The target was the virulence protein from an unclassified *Dysgonomonas* species, possibly a single domain of it.

Target sequence: MKNLNKGKLIIEMGKDNKTNVIFRPVNGTVWMDKNELCELFGVYMPEIKVCIGSIMEKKIVHTENTYRFHRVVKGSSIVYDIREVNMEVIIALSFHLRSAQAYFLREWFMERILKQEELLSSFLTTDYTFSLN

Starting binder, a 77-residue minibinder: NEILDQLMKFATKIEKLVDKSDNEIAFRIFMFLYKLFKLVLDSNDDLSESEKEFYKNQAEYYKSKAEKYQKLIEEEQ

No laboratory binding data entered this account; the structures and all effects described were computed.

Consequence of I25R + E60D: strengthened binding, by prediction, relative to the starting design. Position 25 lies in the binder's second helix, and I25 had no steady contact with the target. R25 packed on target E117 and formed a salt bridge with it, while binder M31 and Y34 gained packing on target L132. Position 60, in the third helix, made no steady target contact before or after. The opposite charges of R25 and E117 probably helped, although the two replacements were not separated. This mutant became the best design so far.

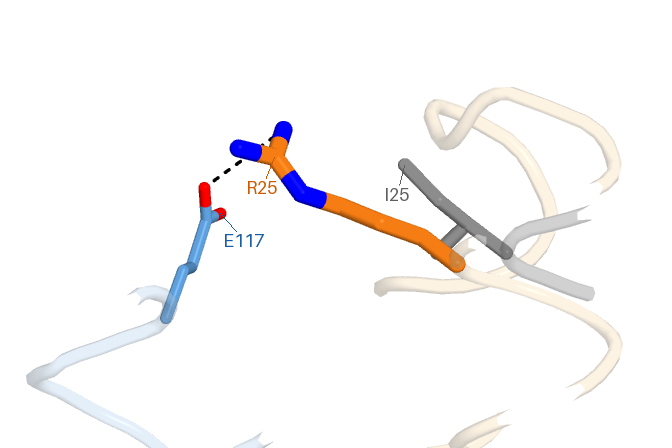
Close-up of I25R, with the old side chain in gray, the new one in orange and target residue E117 in blue. Each close-up shows one of several predicted models, with close polar atoms joined by dashes; the text counts only contacts that most of the models share.

The N44R variant looked, in the prediction, like a much worse binder than the best design so far. N44 sits in the loop after the second helix, where its side chain hydrogen-bonded to the backbone of target F95 and to target R98. R44 bonded instead to the backbone of target H96 and placed a positive charge close to R98. Binder I3 also lost its packing on R98, and M31 its packing on L132. Repulsion between like charges is a likely reason for the drop. The mutant was not carried forward.

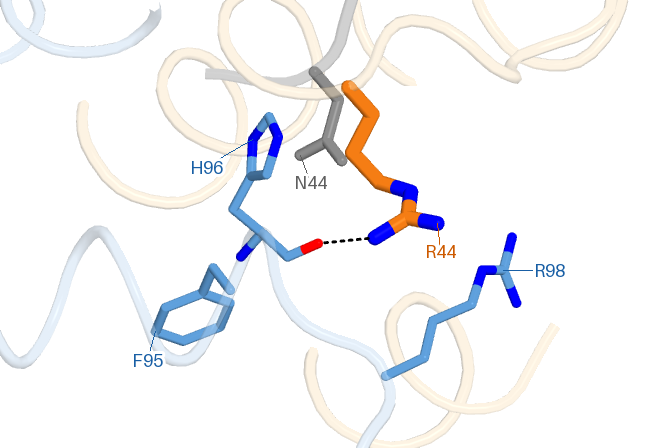
Close-up of N44R, with target residues F95, H96 and R98.

S43V was flagged as probably tighter than the best design so far. Position 43 is near the end of the second helix, and the backbone of S43 hydrogen-bonded to target H96. V43 kept that backbone bond and added side-chain packing on target I60, F95 and H96. Elsewhere, binder R25 gained a hydrogen bond to the backbone of target L114 and R28 a salt bridge with E117, while F10, K13 and Y34 each lost a packing contact. The nonpolar side chain presumably suited this surface better than the small, polar serine. With a single replacement, the predicted gain belonged to S43V, and the mutant became the best design so far.

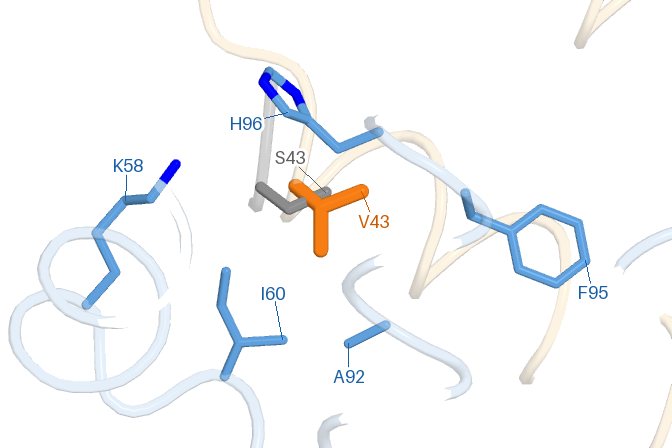
Close-up of S43V, with target residues K58, I60, A92, F95 and H96.

In silico, R28K + K38R was expected to leave affinity for the target about the same. Both positions are in the second helix. R28 paired with target E117 and packed on L120 and L124, and K28 did all of this too. Position 38 made no steady target contact with either residue. Retention of the positive charge at position 28 fits the neutral result. The best design so far stayed in place.

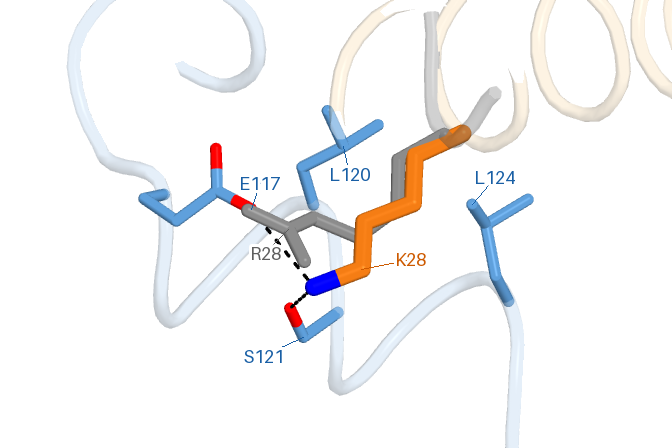
Close-up of R28K, with target residues E117, L120, S121 and L124.

The mutant carrying L39E was predicted to fall far short of the best design so far in binding the target. L39, in the second helix, packed on target A92. E39 made no steady target contact, and the modelled pose shifted. Binder R25 lost its bond to the L114 backbone, R28 its packing on L120, and K35 its packing on F123. A charged side chain was probably a poor substitute for a nonpolar one beside A92. The replacement was dropped.

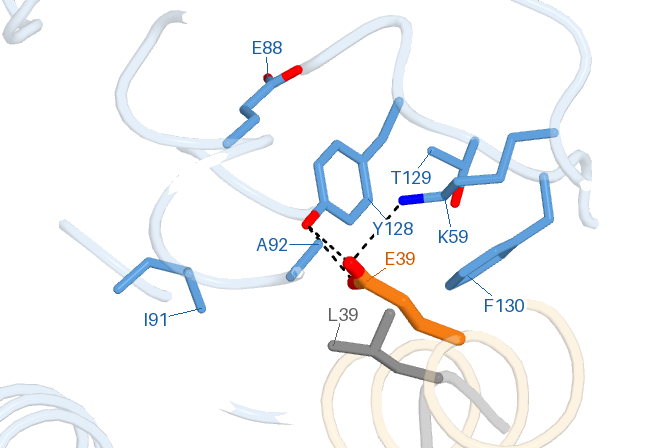
Close-up of L39E, with target residues including E88, I91, A92 and F130.

Consequence of N44D + E67M: weakened binding, by prediction, against the best design so far. There, N44 hydrogen-bonded to the backbone of target F95 and to target H96. D44 gave up both bonds for a salt bridge with target R98. Position 67, in the third helix, had no steady target contact in either form. The new charge pair apparently did not make up for the lost hydrogen bonds, though E67M could not be excluded as a contributor. Neither replacement was kept.

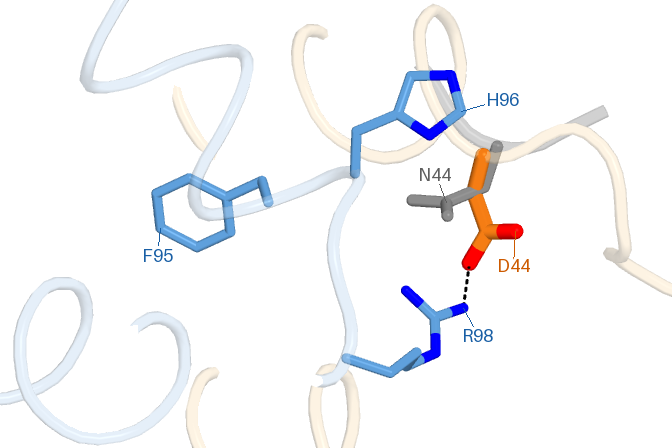
Close-up of N44D, with target residues F95, H96 and R98.

The I29V variant looked, in the prediction, like a far worse binder than the best design so far. I29, in the second helix, packed on target L114; V29 packed on target F123 instead, in a different modelled pose. Valine is slightly smaller than isoleucine and equally nonpolar, so the contacts alone did not explain so large a drop. The best design so far was unchanged.

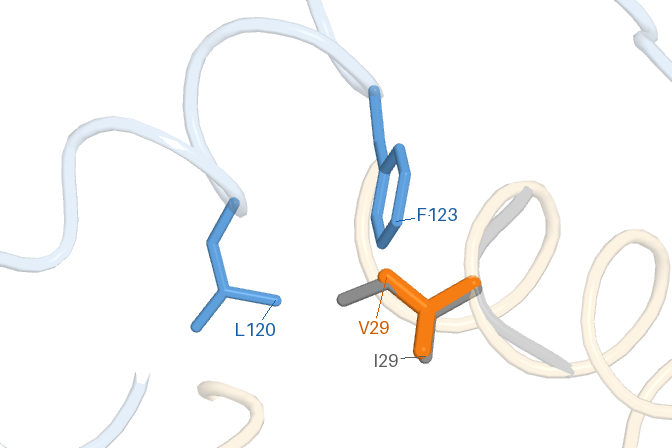
Close-up of I29V, the old binder laid onto the new pose, with target residues L120 and F123.

I3F + K13L was flagged as probably much looser than the best design so far. Both positions are in the first helix. F3 packed on target F95, R98 and R106, exactly as I3 had. L13 packed on target L114 but lost the salt bridge that K13 made with target E111. The pose shifted, and binder R28 lost its salt bridge with E117. Loss of the charge pair at position 13 may have contributed, but the mutant did not show which replacement did the damage. It was set aside.

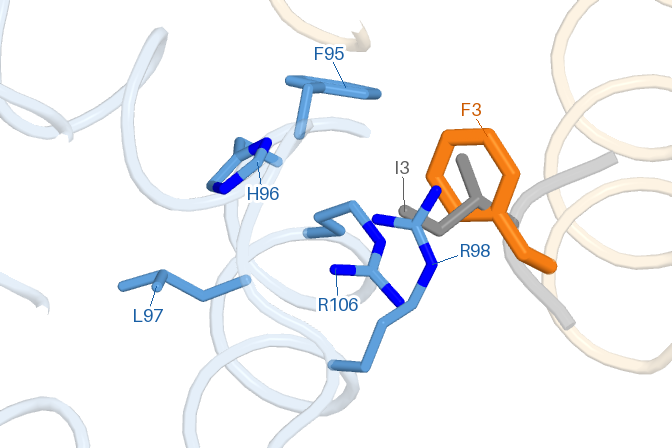
Close-up of I3F, with target residues F95, H96, L97, R98 and R106.

In silico, I3W + D42M was expected to lower affinity for the target severely. W3 packed only on target R98, without the contacts I3 had made with F95 and R106. At position 42, in the second helix, M42 kept the backbone hydrogen bond to target K58 and the packing on I60 that D42 had provided. Binder L7 also lost its packing on F95, and N44 its bond to H96. The bulk of tryptophan may have fitted poorly at position 3, although the pairing left this unproven. The best design so far remained as it was.

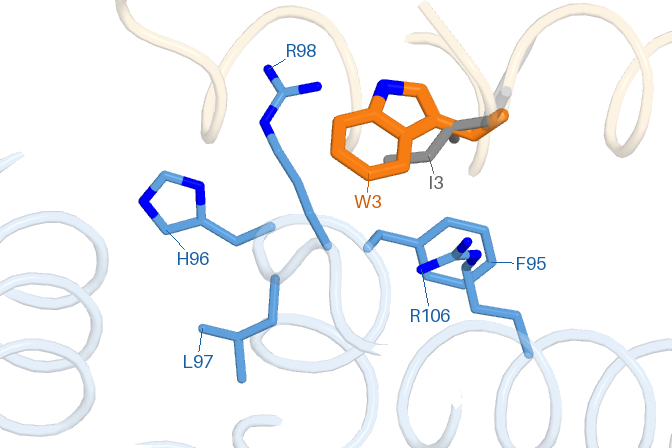
Close-up of I3W, with target residues F95, H96, L97, R98 and R106.

The mutant carrying K13A + I14L was predicted to underperform the best design so far. In the first helix, A13 packed on target L114 but lost the salt bridge of K13 with E111, and L14 packed on target I113 where I14 had packed on L114. The pose shifted; binder F10 gained packing on I91, F95 and F109, while R28 lost its salt bridge with E117. An uncharged alanine could not replace the lysine's charge pair, a plausible but unisolated cause. Neither replacement was retained.

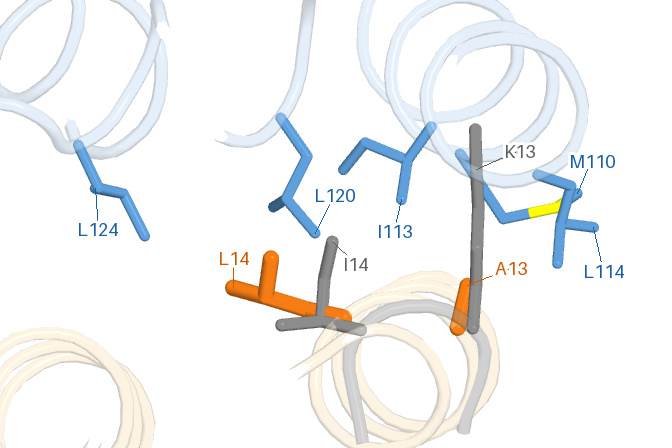
Close-up of K13A + I14L, the old binder laid onto the new pose, with target residues M110, I113, L114, L120 and L124.

Consequence of L36I + K63P: preserved binding, by prediction, at about the level of the best design so far. L36, in the second helix, packed on target F95 and M110; I36 kept only F95. Position 63, in the third helix, had no steady target contact with either residue. The pose shifted, and binder R25 and R28 lost polar contacts. The similar size and nonpolar character of isoleucine may explain the tolerance at position 36. The mutant did not displace the best design so far.

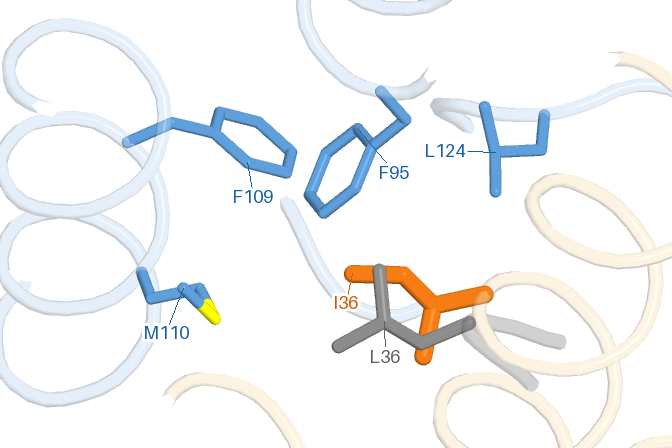
Close-up of L36I, with target residues F95, F109, M110 and L124.

The R25K + V43S variant looked, in the prediction, like a worse binder than the best design so far. K25 kept the salt bridge with target E117 but lost the hydrogen bond to the L114 backbone. S43 kept its backbone bond to target H96 but lost the packing of V43 on I60, F95 and H96. The loss of nonpolar contact at position 43 probably mattered, in line with the gain from S43V alone; the share due to R25K stayed unknown. Both original residues were kept.

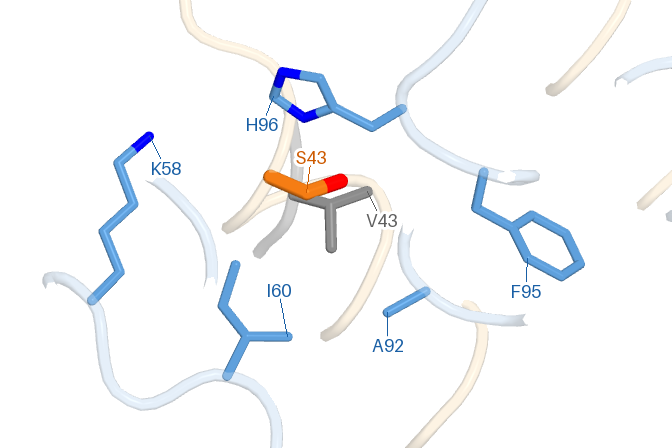
Close-up of V43S, with target residues K58, I60, A92, F95 and H96.

F10H was flagged as probably indistinguishable from the best design so far. F10, in the first helix, packed on target M110 and L114. H10 packed on E107, M110 and E111 and hydrogen-bonded to E107. The new polar contact may have offset the lost packing on L114. The mutant was not carried forward.

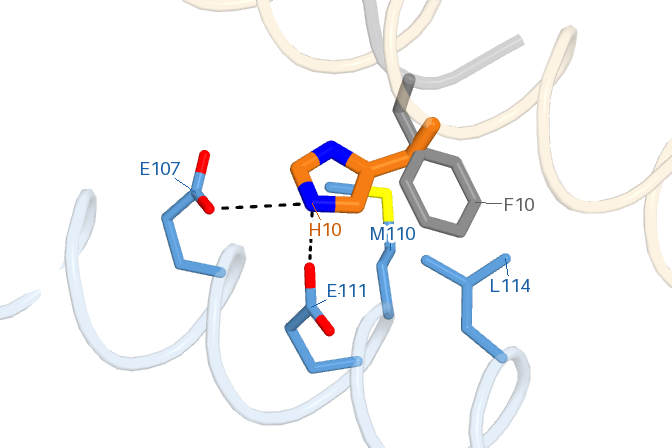
Close-up of F10H, with target residues E107, M110, E111 and L114.

In silico, L39F + Q70N was expected to leave affinity for the target about the same. F39 packed on target I60, A92, F95 and F130, whereas L39 had packed on A92 alone. Position 70, in the third helix, made no steady target contact in either form. The pose shifted, and binder R28 lost its salt bridge with E117, which may have cancelled the added aromatic packing. The best design so far was retained.

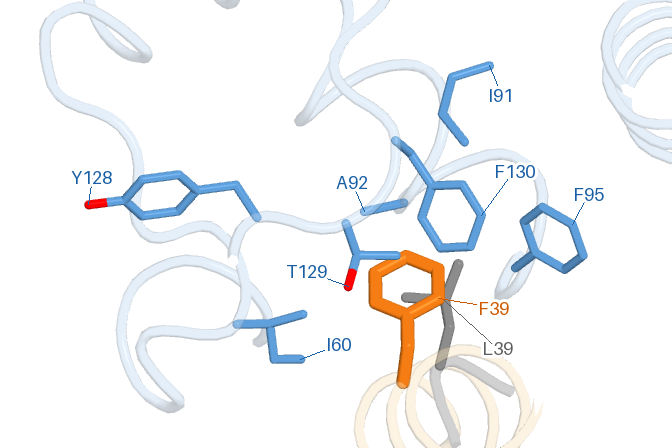
Close-up of L39F, with target residues including I60, A92, F95 and F130.

The mutant carrying R25P was predicted to fall far short of the best design so far in binding the target. R25 had bonded to the backbone of target L114 and paired with target E117; P25 made no steady target contact. Proline offers no charge for E117 and tends to disrupt helices, so both effects may have contributed. The replacement was rejected.

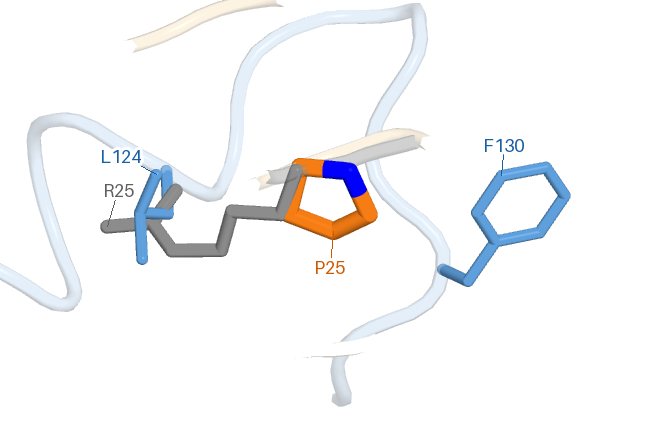
Close-up of R25P, the old binder laid onto the new pose, with target residues L124 and F130.

Consequence of R28K + I29L: strengthened binding, by prediction, against the best design so far. K28 kept the salt bridge with target E117 and the packing on L120 and L124, and added a hydrogen bond to S121. L29 made only marginal contact with target L114 and L120. Binder K13 and L17 gained packing on L114, while L7 lost its packing on F95. The extra bond from K28 may have helped, but R28K had been neutral alongside K38R, and the effect of I29L was not isolated. This mutant became the best design so far.

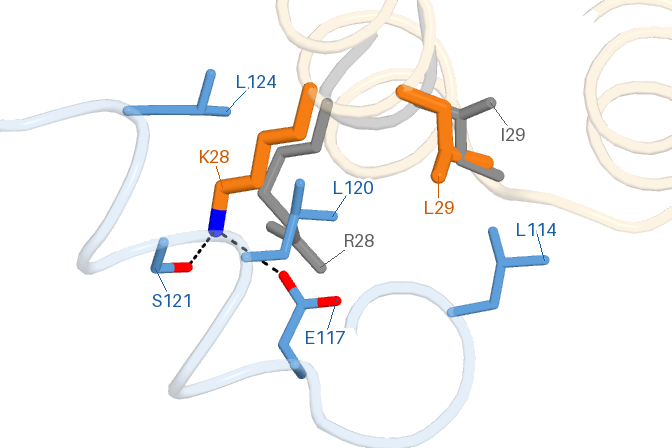
Close-up of R28K + I29L, with target residues L114, E117, L120, S121 and L124.

The overall best design was therefore the one carrying I25R, E60D, S43V, R28K and I29L, predicted to bind far better than the starting design.

Final sequence: NEILDQLMKFATKIEKLVDKSDNERAFKLFMFLYKLFKLVLDVNDDLSESEKEFYKNQADYYKSKAEKYQKLIEEEQ

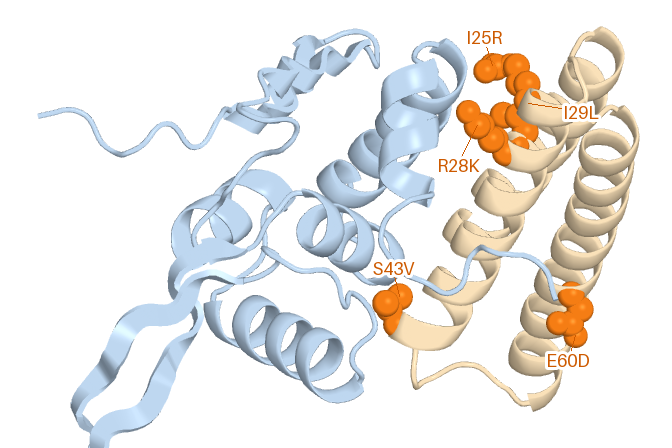
The whole final complex, with the target in pale blue, the binder in pale orange and the side chains that differ from the start as orange spheres.

The predictions favored a binder that set nonpolar side chains against the target's greasy helices and placed charges opposite its charged residues. Along the second helix, position 43 wanted a nonpolar residue: valine beat serine on its own. Position 39 accepted leucine or, in a paired test, phenylalanine, but not glutamate. Position 36 tolerated leucine or isoleucine, and position 29 favored isoleucine or leucine over valine, for reasons the contacts left unclear.

Target E117 favored positive partners. Arginine served at position 25, where proline failed badly and lysine was tried only beside V43S; lysine or arginine served at position 28. In the first helix, K13 faced E111, and both mutants that removed its charge were predicted to be worse, though each carried a second replacement. Isoleucine was the safest choice at position 3, since both larger aromatic residues came in poor pairs, while position 10 accepted phenylalanine or histidine. In the loop, N44 was best left alone: arginine risked repulsion from R98, and aspartate, tested with E67M, lost the bonds to F95 and H96. Binder E2, Q6 and F32 also made extensive modelled contacts, but were never varied, so their importance remained an inference.